# Fitting an antibody to a thermonuclease surface

One arginine, on a loop of a thermonuclease family protein from Actinomycetes, was touched by both chains of the starting antibody Fv. Around it lay tyrosines, aspartates and more arginines. All binding effects described here, like the structures behind them, came from computer prediction rather than laboratory measurement.

Target: MLSVTDGDTIRVSVNGQSTRVRLIGIDTPEVKDPGTPVQCFGREASKRAEELMTGAQVWLEYDPSQGRHDRFGRTLAYVWLNDNLLVNHQMVSEGFAHEYTYDDPYKYRDSFRDAQQAAQTAEVGLWDPDTCAGKTN

Starting antibody: VH: QITLKESGPTLVKPTQTLTLTCTFSGFSLSTPKIFVSWIRQPPGKALEWLALIDSNGKKYNNPSLKSRLTVTKDTSKNQVVLTMTNMDPVDTATYYCARTPDNARNLYWGQGTLVTVSS VL: DIQMTQSPSSLSTSVGDRVTITCRASQGIYNILAWYQQKPGKAPKLLIYEADSLQSGVASRFSGSGSGTDFTFTISSLQPEDVATYFCQQLLGDTETFGQGTKLEIK

HC and LC mark the antibody's heavy and light chains, and numbering is sequential along each chain. Each variant was built on and compared with the baseline, the best design so far.

## 1. HC K33I + LC I32F

HC Lys33 formed salt bridges with target Asp8 and Asp27 and rested against Tyr100 and Tyr102, while LC Ile32 touched target Arg71. Predicted affinity was lower. No reliable pose emerged, though losing the salt bridges was a plausible cost.

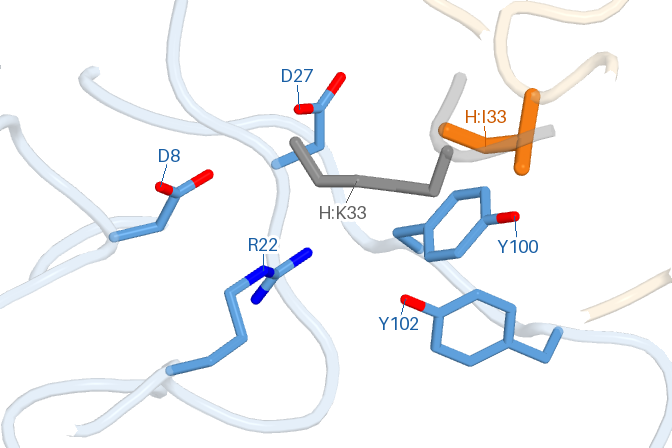
HC K33I overlaid on the baseline pose, with the old side chain gray, the new one orange, and target residues including Asp8, Asp27 and Tyr100 blue. The close-ups each come from a single predicted structure, whose polar contacts are dashed; the text follows the consensus of the predictions, so the two can differ.

## 2. HC K33P + HC N106R

Proline replaced the same lysine, and arginine replaced HC Asn106, which hydrogen-bonded to target Asp103 and Asp104. The pair was predicted to be harmful. The antibody could not be placed with confidence, but proline would remove the lysine's charge and might distort its loop.

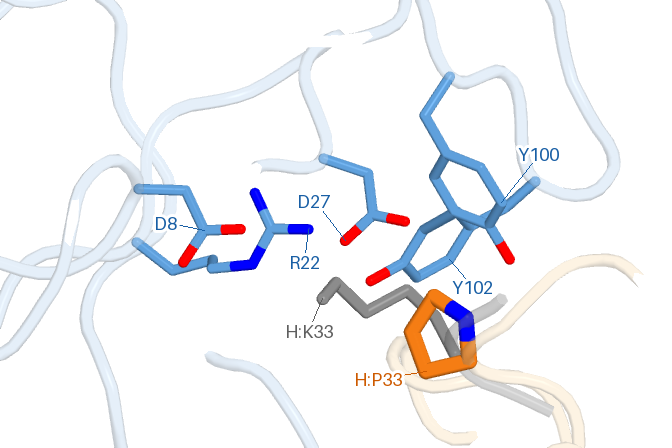
HC K33P near target Asp8, Asp27, Tyr100 and Tyr102.

## 3. HC N56P + HC N103I

HC Asn56 lay against target Thr36, and HC Asn103 against target Tyr102. The modelled interaction got weaker. Its geometry was too uncertain to show which replacement mattered.

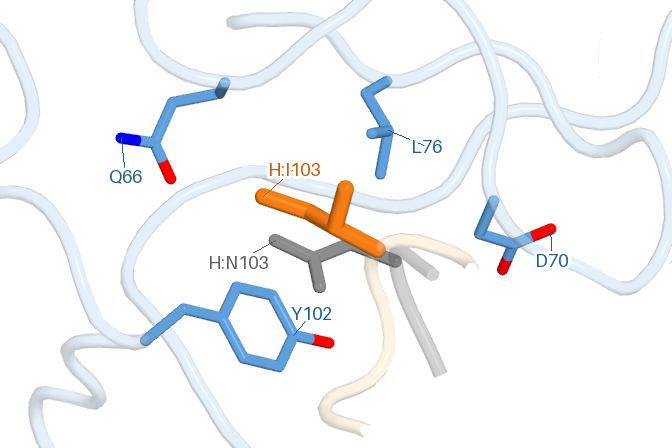
HC N103I among target Gln66, Asp70, Leu76 and Tyr102.

## 4. HC R99S + LC T95A

HC Arg99 made a salt bridge with target Asp103, whereas LC Thr95 only grazed target Arg71. The modelled interface deteriorated. Without a dependable structure, the missing salt bridge was only the likelier suspect.

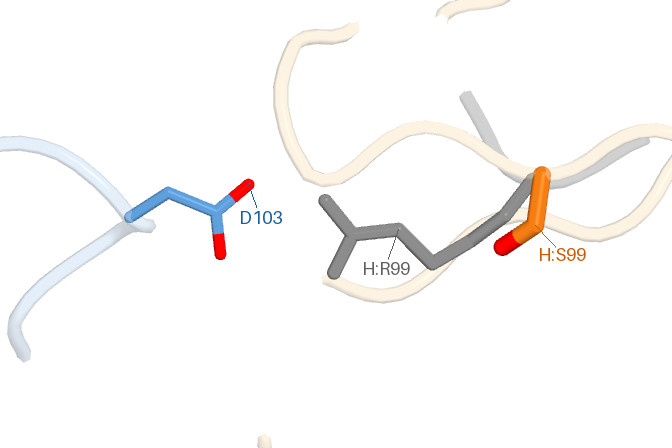
HC R99S overlaid on the baseline pose beside target Asp103.

## 5. HC N106H + LC D94L

HC Asn106 engaged target Asp103 and Asp104, while LC Asp94 had no consistent partner. Predicted affinity came out lower, and the pose was too doubtful to explain why.

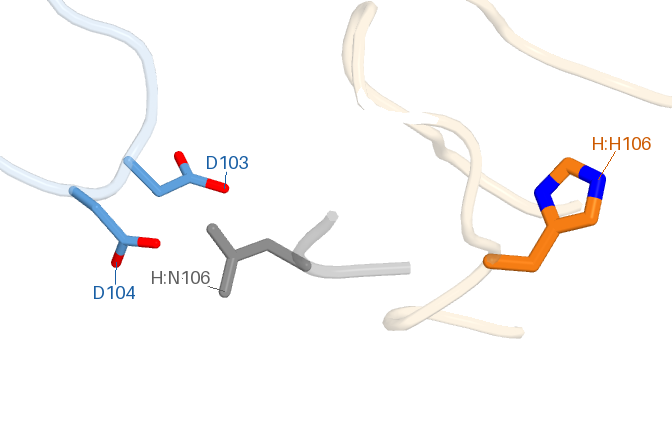
HC N106H overlaid on the baseline pose near target Asp103 and Asp104.

## 6. LC Y30Q

LC Tyr30 leaned on target His69 and Gly73. This single replacement was predicted to be harmful. No trustworthy pose resulted, but flexible glutamine probably could not match the ring's broad packing surface.

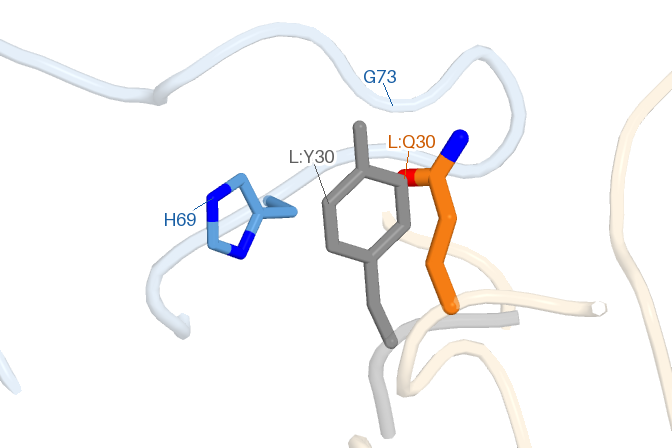
LC Y30Q beside target His69 and Gly73.

## 7. HC P101G

HC Pro101 sat against target Tyr102. With glycine, the modelled interaction weakened and the placement became uncertain. Glycine may have both removed packing and loosened CDR-H3, the third heavy-chain binding loop.

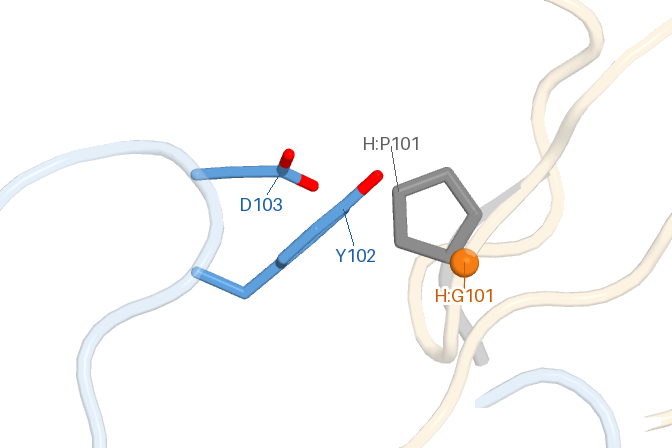
HC P101G near target Tyr102 and Asp103.

## 8. HC K33H + LC N31D

Despite its salt bridges, HC Lys33 held a positive charge close to target Arg22. LC Asn31 had no stable contact. Predicted affinity was far higher, and this variant became the baseline.

HC His33 hydrogen-bonded to target Asp27 and kept the packing on both tyrosines. Being mostly neutral, histidine probably eased the repulsion from Arg22. LC Asp31 formed a salt bridge with target Arg68 and a hydrogen bond with His69, while LC Glu50 and LC Asp52 also gained bonds to Arg68. Either replacement, or both, could have driven the gain.

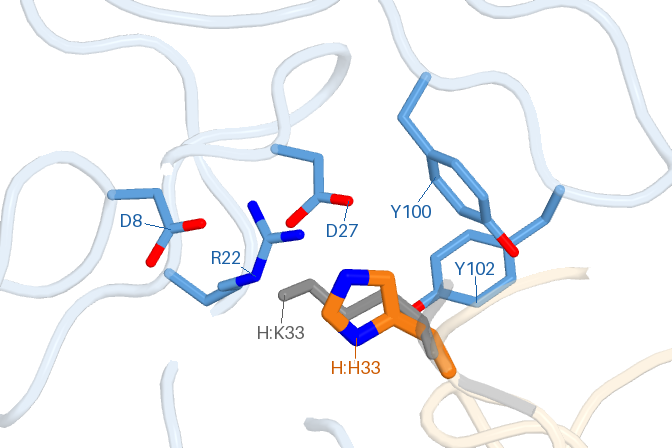
HC K33H among target Asp8, Arg22, Asp27, Tyr100 and Tyr102.

## 9. HC A104L

HC Ala104 made no lasting contact with the target. The modelled interface improved, and leucine joined the baseline. It reached target Asp70 and Arg71, and that added packing apparently outweighed losses nearby, including a hydrogen bond from the LC Leu91 backbone to Arg71.

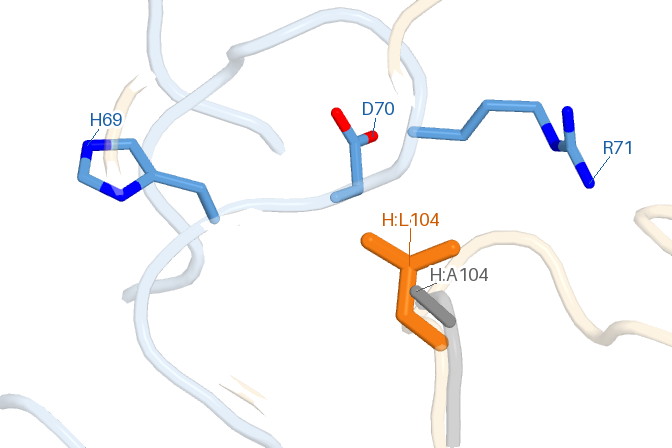
HC A104L beside target His69, Asp70 and Arg71.

## 10. HC D102N + LC E50L

HC Asp102 shared a backbone hydrogen bond with target Arg71 and touched Tyr102. LC Glu50 held target Arg68 through hydrogen bonds and a salt bridge. The modelled interaction got weaker.

HC Asn102 preserved the old contacts, but LC Leu50 merely brushed the target, and LC Asp31 and LC Asp52 lost their salt bridges to Arg68 too. Disruption of this acidic cluster was the likelier cause.

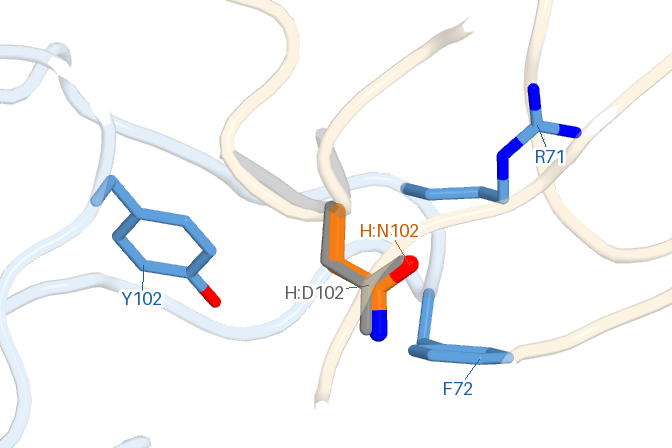
HC D102N near target Arg71, Phe72 and Tyr102.

## 11. HC D102R + LC Y30P

This variant replaced HC Asp102, beside target Arg71, and LC Tyr30, which covered target His69 and Gly73. Predicted affinity was lower. HC Arg102 kept the backbone bond but approached target Arg22 and Arg74, while LC Pro30 scarcely reached His69. Charge repulsion and lost packing may both have contributed.

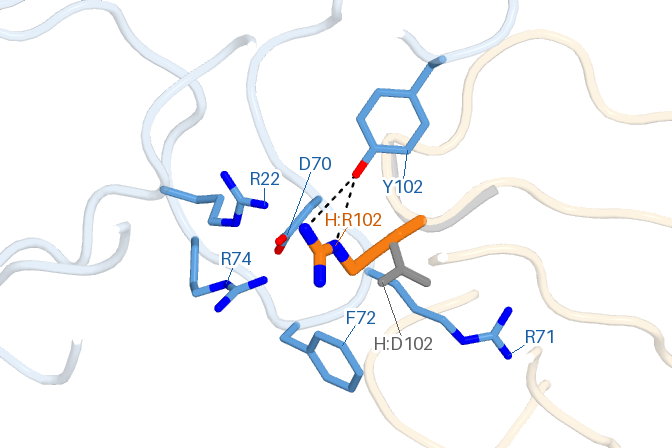
HC D102R among target Arg22, Asp70, Arg71 and Arg74.

## 12. HC L104G + HC R105K

HC Leu104 pressed against target Asp70 and Arg71. HC Arg105 bonded to the backbone of target Pro64 and lay along Ser65 to Gly67. The modelled interface deteriorated sharply.

Glycine made no persistent contact, while lysine bonded to the target's Ser65 backbone and paired with Asp104. Those bonds seemingly could not repay the packing lost at both positions.

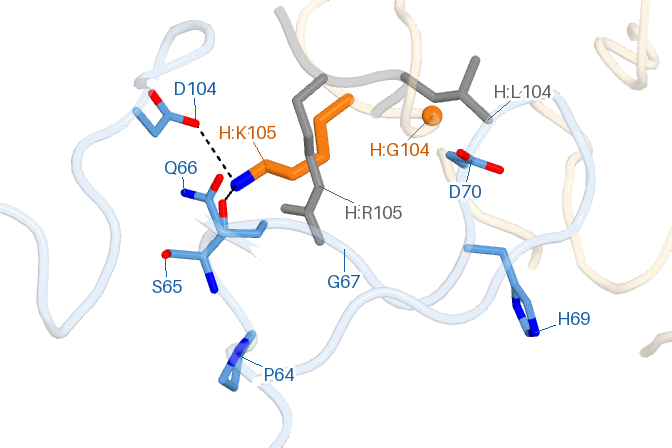
HC L104G + HC R105K near target Pro64 to Gly67, Asp70 and Asp104.

## 13. LC D31Y + LC E96N

LC Asp31 bonded to target Arg68 and His69, and LC Glu96 paired with target Arg71. Predicted affinity was far lower, with no credible pose. Taking an acidic partner from each arginine was a likely reason.

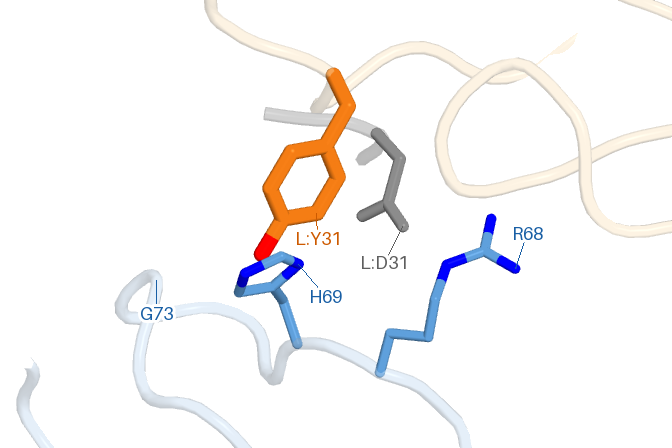
LC D31Y overlaid on the baseline pose near target Arg68, His69 and Gly73.

## 14. HC N56G

In this baseline, HC Asn56 only skimmed target Asp33 and Thr36. The replacement was predicted to be harmless but brought no clear gain, so the baseline stayed. Glycine had no regular contact, suggesting that the asparagine had contributed little.

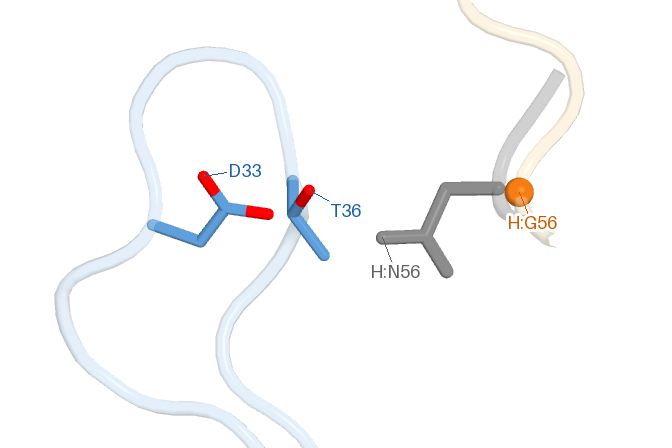
HC N56G beside target Asp33 and Thr36.

## 15. HC H33I

HC His33 hydrogen-bonded to target Asp27 and nestled against Tyr100 and Tyr102. The modelled interaction got much weaker, and no convincing pose remained. Together with the earlier isoleucine and proline variants, this suggested that the position needed a polar partner for Asp27, as lysine and histidine had provided.

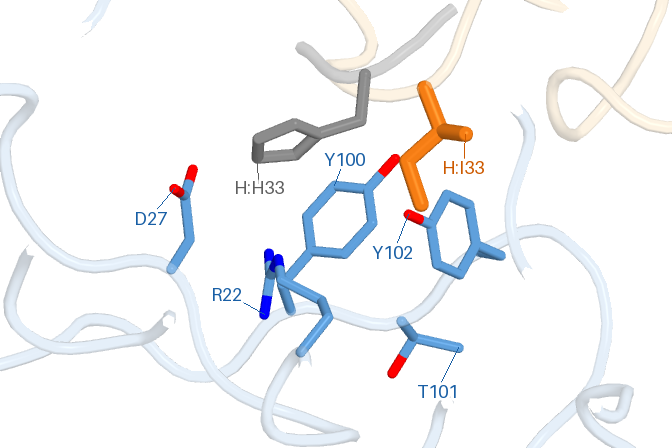
HC H33I overlaid on the baseline pose near target Asp27, Tyr100 and Tyr102.

## 16. HC Y60H + HC N106K

HC Tyr60 had no sustained target contact, while HC Asn106 touched target Asp103 and hydrogen-bonded to Asp104. The pair was predicted to be helpful and was carried forward.

HC Lys106 formed a salt bridge with target Asp104, and HC His60 still lacked a partner. Elsewhere, HC Asp54, HC Asp102 and LC Asp94 gained salt bridges to target Arg71. Lysine offered the more direct explanation, but it was never tested alone, and the similarly charged arginine had fared poorly there when combined with HC K33P.

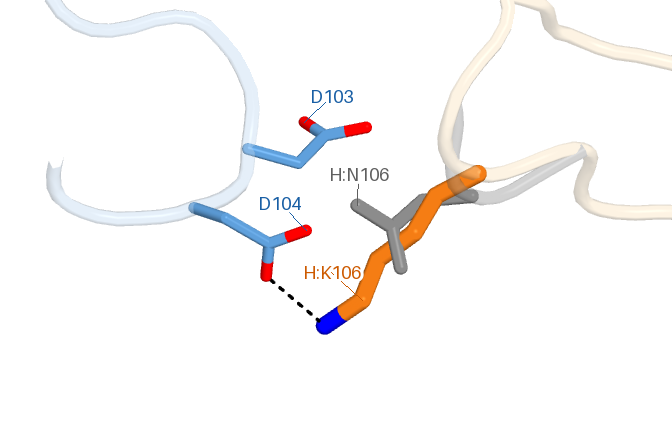
HC N106K beside target Asp103 and Asp104.

## The resulting design

The best design was variant 16, carrying HC K33H + HC Y60H + HC A104L + HC N106K + LC N31D. Its predicted affinity was far higher than that of the start.

Its sequence: VH: QITLKESGPTLVKPTQTLTLTCTFSGFSLSTPHIFVSWIRQPPGKALEWLALIDSNGKKHNNPSLKSRLTVTKDTSKNQVVLTMTNMDPVDTATYYCARTPDNLRKLYWGQGTLVTVSS VL: DIQMTQSPSSLSTSVGDRVTITCRASQGIYDILAWYQQKPGKAPKLLIYEADSLQSGVASRFSGSGSGTDFTFTISSLQPEDVATYFCQQLLGDTETFGQGTKLEIK

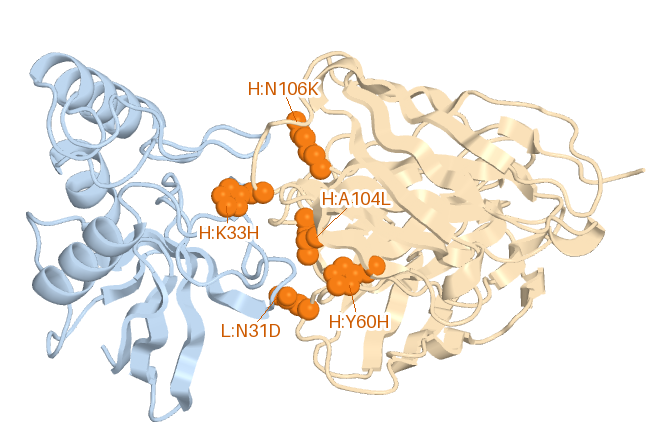
The final complex, with the target pale blue, the antibody pale orange and the side chains that differ from the start as orange spheres.

## What this target wants from a binder

The predictions favored acidic side chains around the target's loop arginines: LC Asp31, Glu50 and Asp52 at Arg68, and HC Asp54, HC Asp102 and LC Asp94 at Arg71. Target Asp103 and Asp104 suited the opposite charge, supplied by HC Arg99 and Lys106. Where target Asp27 and Arg22 lay close together, the preferred designs had histidine at HC 33, able to hydrogen-bond without a full positive charge.

For packing, the models favored an aromatic ring at LC 30, proline at HC 101, leucine at HC 104 and probably arginine at HC 105. They disfavored a purely hydrophobic residue at HC 33 and glycine at the tested CDR-H3 positions. Less certainly, since these replacements came in pairs, they argued against positive charge at HC 102 and against removing the acids that faced target Arg68 and Arg71.